Editing an antibody Fv against a molybdopterin synthase subunit

The target is the molybdopterin synthase sulfur carrier subunit from Actinomycetota: MAQVHFSAGLRELTEGLAQVEVDASTVRGLITALDEMFPGVGDRLSEASSVAIDGEIFTDAEYEPVSENSEVHFLDIFQGG

The starting Fv, its heavy (H:) and light (L:) chains each numbered sequentially: VH: QVQLTESGPGLVAPSQSLSITCTVSGFSLTSYLVHWVRQPPGKGLEWLVVIRLVGLTYYNSALKSRLSISKDNSKSQVFLKMNSLQTDDTAMYYCARGSSMAYWGQGTTLTVSS VL: DIELTQSPATLSVTPGDSVSLSCRASQSVRKRLHWYQQKSHESPRLLIKYAKTLESGIPSRFSGSGSGTDFTLSINSVETEDFGMYFCQQGRSNPYTFGGGTKLEIK

Structure prediction before any mutation:
């Protein structure tokens, strides 16, 4: 399971949770799974965030692989994330 | 294997209360939201209520005063209560999982009759 | 509350025909519109999620289109197992709502 972390600005959409564990193989699959958990979060993650995977930041990450032990951070790009 | 199973009283008199349970397996209630949806015989689907991961709830506007939802994460159970039953509350009652309602139980029938 | 209006109420077709079912929302639901099939005495079955995404295990003759307020479910070459009720549902705004349904029946 990937360990997913949310910046403070995203936590209004995740019921205040700072992190969750999610099973997915790509960033696209991860975002879909997160939206099934938190209705509406997928829009924000697809349109207004960048993602860090194991410390490397991606801006067009949709097809980037996610491993079972990956640390994934969704960053709100309004603040230069 | 994701499964949802509804259980309830079957037949209830008017003015009484409904209590039905959705028992889930194959997933945790701390990770997925659950809806209740009903369907009167021969009619369409009516969304009733949702309970989300940490317990936030939203209700059908017309039924809000009569409905309550709760859950017990450790027992994998979601509970629906509805007060002041009338004959037009007769319906199949379903629970369903997720934002897109990809998984449904088989439903439990409630008949409200004297 | 967001109202969903499905049309037509009933659609009578012969197997092999291609059909389109309409769902109109009273205000924008963006892409948060889902389609379900329901056969007699069965639970609803998710066909299309998020306006256009085919659910796993659903035949490719089903497709969805639209965003905002106007949505269409299309069935290319209807098969005998496709007859039944079809519902749309919006997940943009609480309370969630269903459309009134379209009955697909054999002509």
């Amino acid at each position: 399971m990937a360990q997913v972390h949310f910046s403070a600005g995203l936590r209004e959409l995740t019921e205040g949770l700072a992190q969750v564990e999610v099973d997915a193989s790509t960033v696209r699959g991860l975002i879909t799974a997160l939206d099934e958990m938190f209705p509406g979060v997928g829009d924000r993650l697809s349109e207004a965030s960048s993602v860090a995977i194991d410390g490397e930041i991606f801006t067009d990450a949709e097809y980037e692989p996610v491993s079972e032990n990956s640390e994934v951070h969704f960053l709100d790009i309004f603040q230069g994330g | 294997q994701v499964q949802l199973t509804e259980s309830g009283p079957g037949l209830v008199a008017p003015s009484q209360s409904l209590s039905i349970t959705c028992t889930v397996s194959g997933f945790s209630l701390t990770s997925y939201l659950v809806h209740w949806v009903r369907q009167p015989p021969g009619k369409g689907l009516e969304w009733l209520v949702v309970i989300r991961l940490v317990g936030l709830t939203y209700y059908n506007s017309a039924l809000k005063s009569r409905l309550s939802i709760s859950k017990d994460n450790s027992k994998s159970q979601v509970f629906l209560k509805m007060n002041s039953l009338q004959t037009d509350d007769t319906a199949m009652y379903y629970c369903a999982r997720g934002s897109s309602m990809a998984y449904w139980g088989q439903g439990t029938t409630l008949t409200v009759s004297s | 509350d967001i109202e969903l209006t499905q049309s037509p109420a009933t659609l009578s077709v012969t197997p092999g025909d291609s059909v389109s079912l309409s769902c109109r929302a009273s205000q924008s639901v963006r892409k948060r519109l889902h389609w379900y099939q329901q056969k007699s005495h069965e639970s609803p079955r998710l066909l299309i999620k998020y306006a256009k995404t085919l659910e796993s295990g659903i035949p490719s003759r089903f497709s969805g289109s639209g965003s905002g307020t106007d949505f269409t479910l299309s069935i290319n070459s209807v098969e005998t197992e496709d007859f039944g009720m079809y519902f749309c549902q919006q997940g943009r705004s609480n309370p969630y709502t269903f459309g009134g349904g379209t009955k697909l029946e054999i002509k």

All structures and effects on binding here are computed, not measured.

Does H:R52W make the starting design, our initial reference, a better or a worse binder?

Result: A worse one, by prediction. In CDR-H2, H:Arg52 lies against target Glu15 and forms a salt bridge with it. The mutant cannot be placed reliably, so tryptophan may give up that charge pair without compensation in this setting.

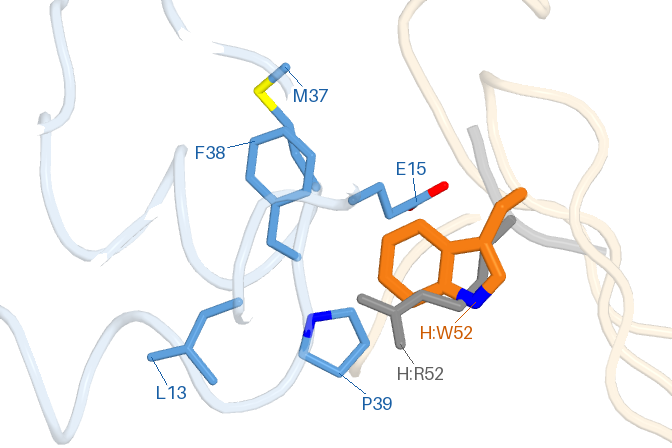
H:R52W overlaid on the reference pose, with the old side chain gray, the new one orange, and target Leu13, Glu15, Met37, Phe38 and Pro39 blue. These views use one predicted model apiece and draw its polar contacts as dashes; the text counts only contacts that most of the models share.

Does H:L56K leave affinity intact?

Result: No, predicted affinity drops. H:Leu56 in CDR-H2 only grazes target Glu15. A lysine near that acid might seem attractive, but the mutant has no dependable pose, and the contacts do not explain the loss.

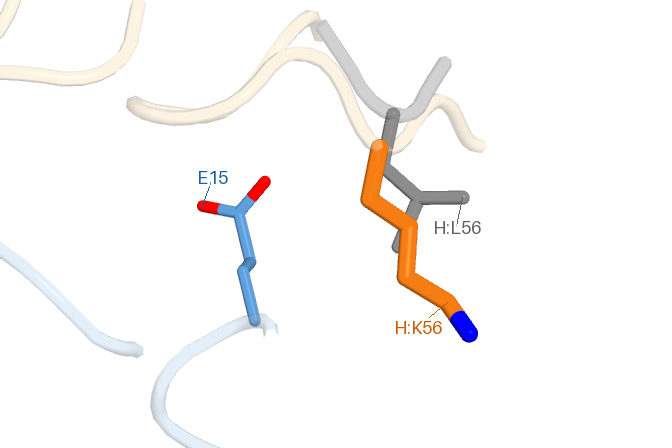
H:L56K with target Glu15.

Predict the direction in which H:S100I shifts affinity.

Result: Downward; affinity is expected to fall. H:Ser100 in CDR-H3 hydrogen-bonds to target Glu36 through both backbone and side chain. The mutant's placement is uncertain, plausibly because isoleucine removes the hydroxyl and puts nonpolar bulk beside a carboxylate.

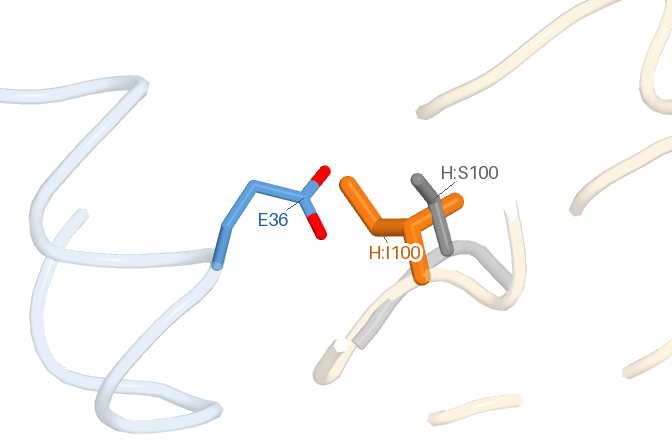
H:S100I overlaid on the reference pose, with target Glu36.

Does H:L33H hurt binding?

Result: Yes, modelled binding suffers. H:Leu33 in CDR-H1 rests against target Pro39, whereas histidine yields no trustworthy complex. Its polar ring may be a poor match for this nonpolar surface.

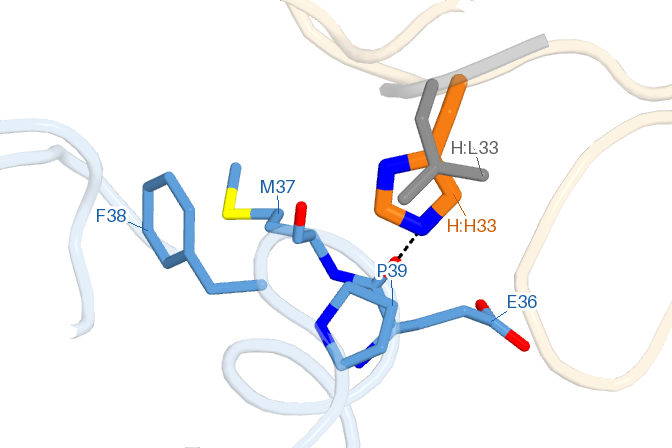
H:L33H with target Glu36, Met37, Phe38 and Pro39.

Is the binder better or worse with H:L53V?

Result: Neither; it is predicted to be comparable, and the reference stands. H:Leu53 in CDR-H2 contacts target Met37 and Phe38, and its backbone bonds to target Glu15. The shorter valine gives up only Met37. Elsewhere, the backbones of H:Gly55 and H:Leu56 gain hydrogen bonds to Glu15, while H:Val53's mutant lacks the salt bridge from L:Arg30 to target Glu47. These changes may roughly cancel.

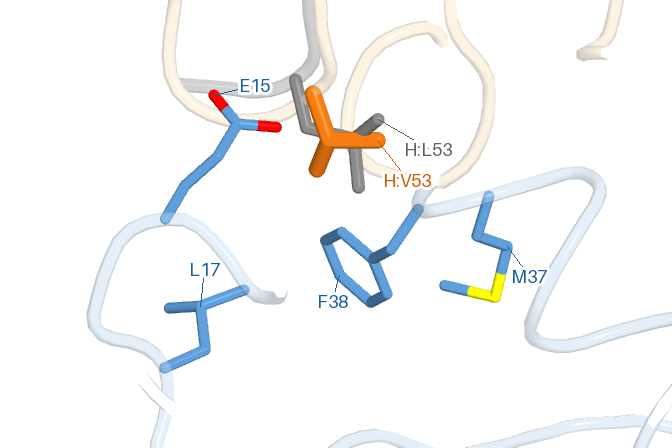
H:L53V with target Glu15, Leu17, Met37 and Phe38.

Is affinity unchanged by L:T53D?

Result: No, predicted affinity increases, and this mutant becomes the reference. L:Thr53 in CDR-L2 has no lasting contact, but aspartate forms a salt bridge with target Arg28. That pairing appears to outweigh a lost hydrogen bond between L:Tyr50 and target Glu36.

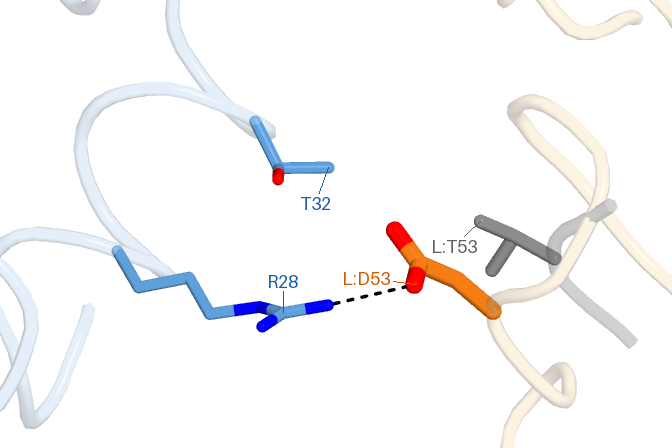
L:T53D with target Arg28 and Thr32.

Which way does L:K49Y move affinity?

Result: Sharply downward, by prediction. The framework residue L:Lys49 only brushes target Thr32 and Glu36, yet with tyrosine no reliable pose emerges. The positive charge may matter near this acidic stretch, or the aromatic ring may crowd it.

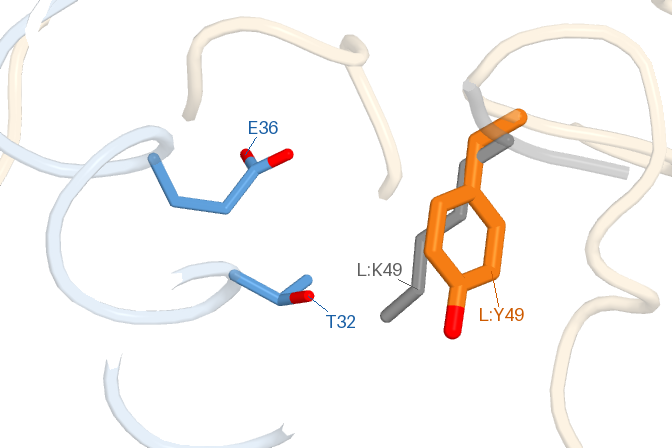
L:K49Y with target Thr32 and Glu36.

Does H:S31M harm binding?

Result: No, computed binding is essentially unchanged, and the edit is not kept. H:Ser31 in CDR-H1 skims target Met37. Methionine also reaches target Met1 and Glu21, but all its contacts are glancing, probably too light to matter.

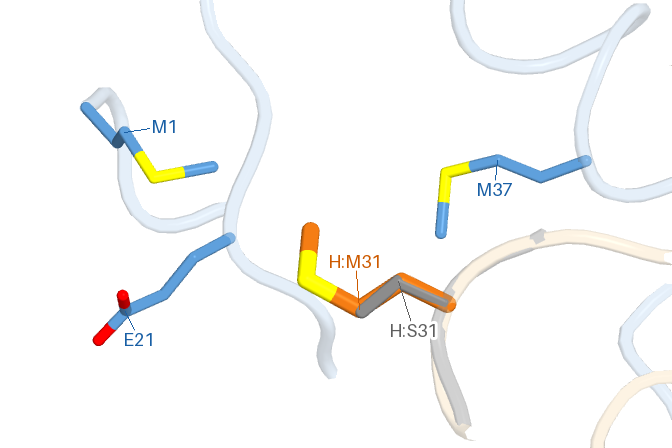
H:S31M with target Met1, Glu21 and Met37.

Would you expect a better or a worse binder from H:L33P?

Result: A better one is predicted, and it becomes the reference. Where leucine meets target Pro39, H:Pro33 also lies against target Met37, and neighbouring H:Tyr32 gains contact with target Glu36. The salt bridge from L:Arg30 to target Glu47 is lost. A compact, rigid, nonpolar ring may let CDR-H1 settle closer than leucine or histidine allows.

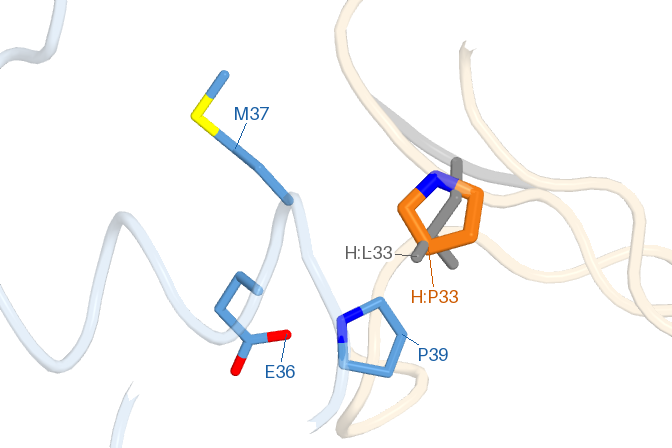
H:L33P with target Glu36, Met37 and Pro39.

Does H:R52W, made on the current reference, leave affinity as it is?

Result: No, predicted affinity rises greatly, giving a new reference. H:Arg52 here contacts target Glu15 and Pro39. Tryptophan gives up the Glu15 salt bridge but still touches both residues and adds target Phe38. The backbones of H:Gly55 and H:Leu56 gain hydrogen bonds to Glu15, and L:Arg30 regains target Glu47, while H:Ser99 loses a bond to the backbone of target Glu36.

The same edit sets the starting design back, so its value depends on L:T53D, H:L33P or both. Proline is the likelier partner, since it shares the patch around target Pro39 and may leave room for the broad indole ring.

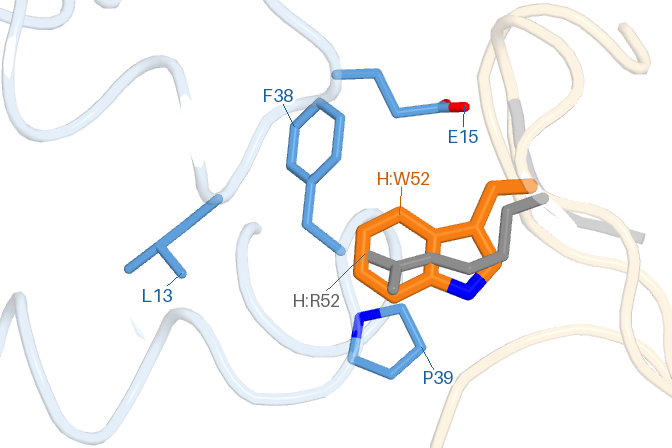
H:R52W with target Leu13, Glu15, Phe38 and Pro39.

Predict how H:V54N shifts affinity.

Result: Downward; a large drop is expected. H:Val54 in CDR-H2 sits against target Glu15 and Leu17, with a backbone hydrogen bond to Glu15. The mutant has no well-defined pose. Polar asparagine probably replaces valine poorly against Leu17 and may unsettle the loop.

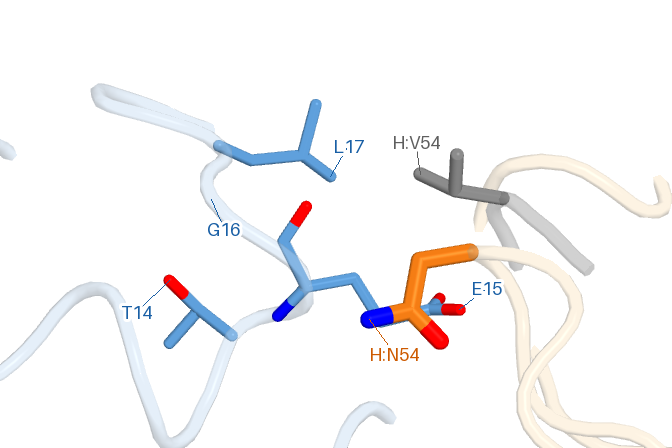
H:V54N overlaid on the reference pose, with target Thr14, Glu15, Gly16 and Leu17.

Does H:L53M hurt binding?

Result: Yes, severely, in the prediction. H:Leu53 nestles against target Met37 and Phe38 while its backbone bonds to target Glu15; the methionine mutant cannot be positioned with confidence. Since valine is tolerated in the starting design, the site may prefer a branched side chain to a long, flexible one.

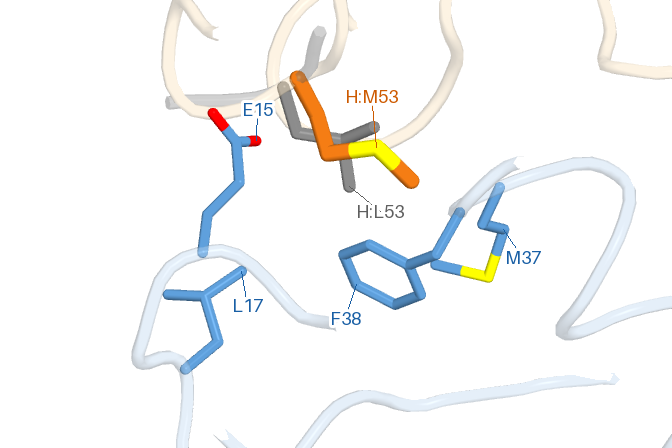
H:L53M overlaid on the reference pose, with target Glu15, Leu17, Met37 and Phe38.

Does H:W52Q give a better or a worse binder?

Result: A worse one, as modelled. H:Trp52 covers target Glu15, Phe38 and Pro39, while glutamine retains only Pro39. L:Arg30 also loses its salt bridge to target Glu47. The narrower, polar side chain seems unable to replace the aromatic surface.

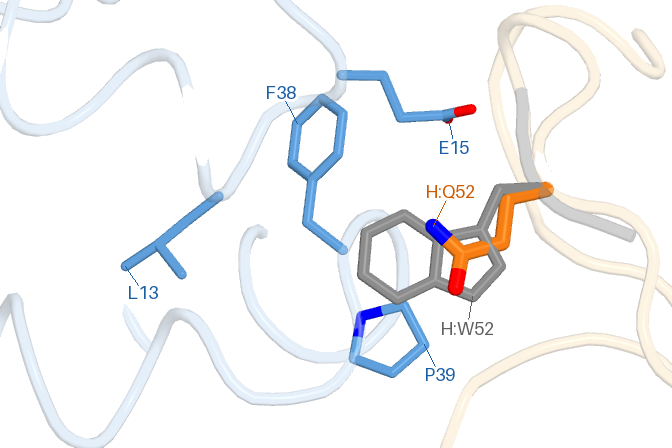
H:W52Q with target Leu13, Glu15, Phe38 and Pro39.

Does affinity stay intact with H:P33E?

Result: No, predicted affinity falls steeply. H:Pro33 fits against target Met37 and Pro39, and glutamate leaves the complex uncertain. It would bring a negative charge to a nonpolar patch beside target Asp35 and Glu36, which probably disfavors it.

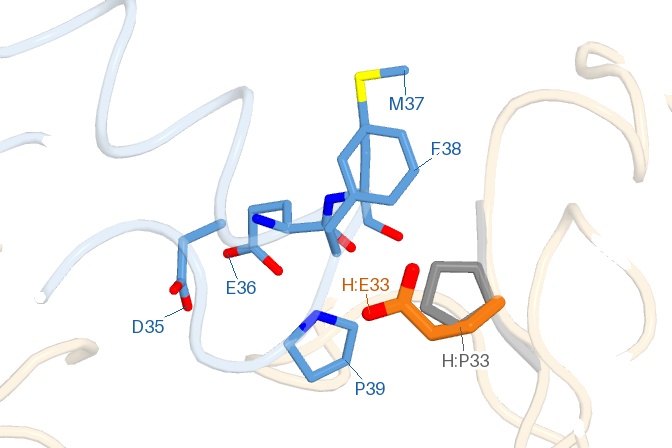
H:P33E with the target stretch from Asp35 to Pro39.

In which direction does H:S99D shift affinity?

Result: Far downward, by prediction. H:Ser99 in CDR-H3 hydrogen-bonds to the backbone of target Asp35, bonds through its own backbone to target Glu36, and lies against Glu36 and target Pro39. No credible pose is found with aspartate, which cannot donate serine's side-chain hydrogen bond and is probably repelled by the nearby acids.

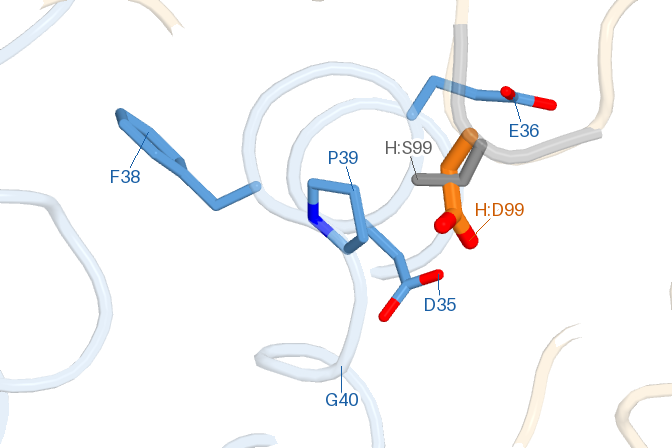
H:S99D overlaid on the reference pose, with target Asp35, Glu36, Phe38, Pro39 and Gly40.

Does H:G55S impair binding?

Result: No, predicted binding is about the same, and the reference is retained. Serine preserves the backbone hydrogen bond from H:Gly55 in CDR-H2 to target Glu15, though L:Arg30 loses its salt bridge to target Glu47. A main-chain contact can apparently tolerate a small added side chain here.

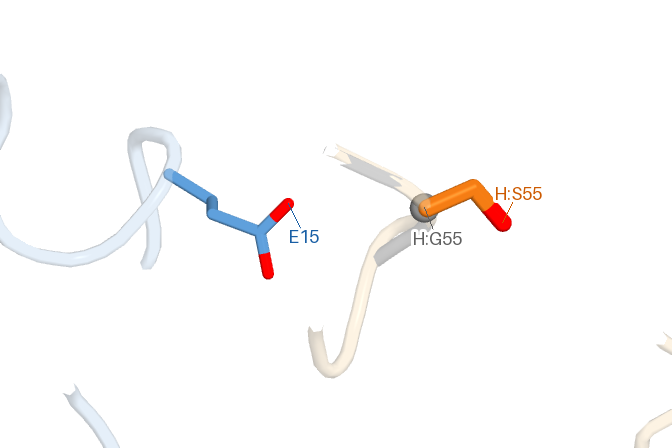
H:G55S with target Glu15.

The best design carries L:T53D, H:L33P and H:R52W, and is predicted to bind far better than the start, with a confidently modelled interface: VH: QVQLTESGPGLVAPSQSLSITCTVSGFSLTSYPVHWVRQPPGKGLEWLVVIWLVGLTYYNSALKSRLSISKDNSKSQVFLKMNSLQTDDTAMYYCARGSSMAYWGQGTTLTVSS VL: DIELTQSPATLSVTPGDSVSLSCRASQSVRKRLHWYQQKSHESPRLLIKYAKDLESGIPSRFSGSGSGTDFTLSINSVETEDFGMYFCQQGRSNPYTFGGGTKLEIK

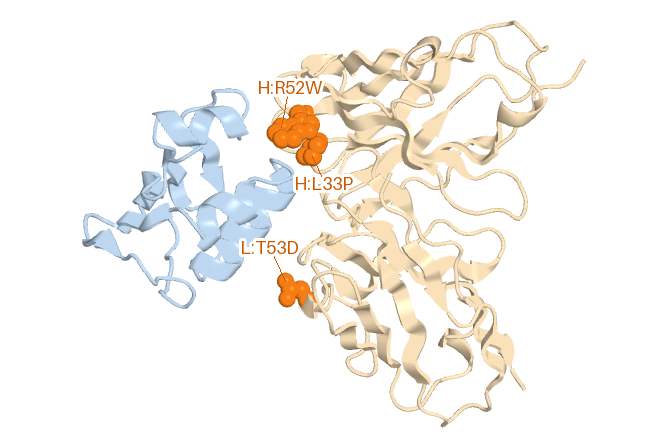
The whole final complex, with the target pale blue, the binder pale orange and side chains that differ from the start as orange spheres.

The predictions favor a binder that covers target Met37, Phe38 and Pro39 with closely fitting nonpolar side chains: proline at H:33, tryptophan at H:52 in the company of the other retained edits, and a branched residue such as leucine at H:53. Valine at H:54 extends this packing to target Leu17, while the backbone from H:53 to H:56 holds target Glu15.

Around that core, they favor small hydroxyl side chains at H:99 and H:100, and L:Tyr50, against target Asp35 and Glu36. Complementary charges complete the final model: L:Arg30 pairs with target Asp43 and Glu47, L:Arg32 with target Asp35 and Asp43, L:Lys49 with target Glu36, and L:Asp53 with target Arg28.

They disfavor histidine or glutamate at H:33, glutamine at H:52, methionine at H:53, asparagine at H:54, lysine at H:56, aspartate at H:99, isoleucine at H:100 and tyrosine at L:49.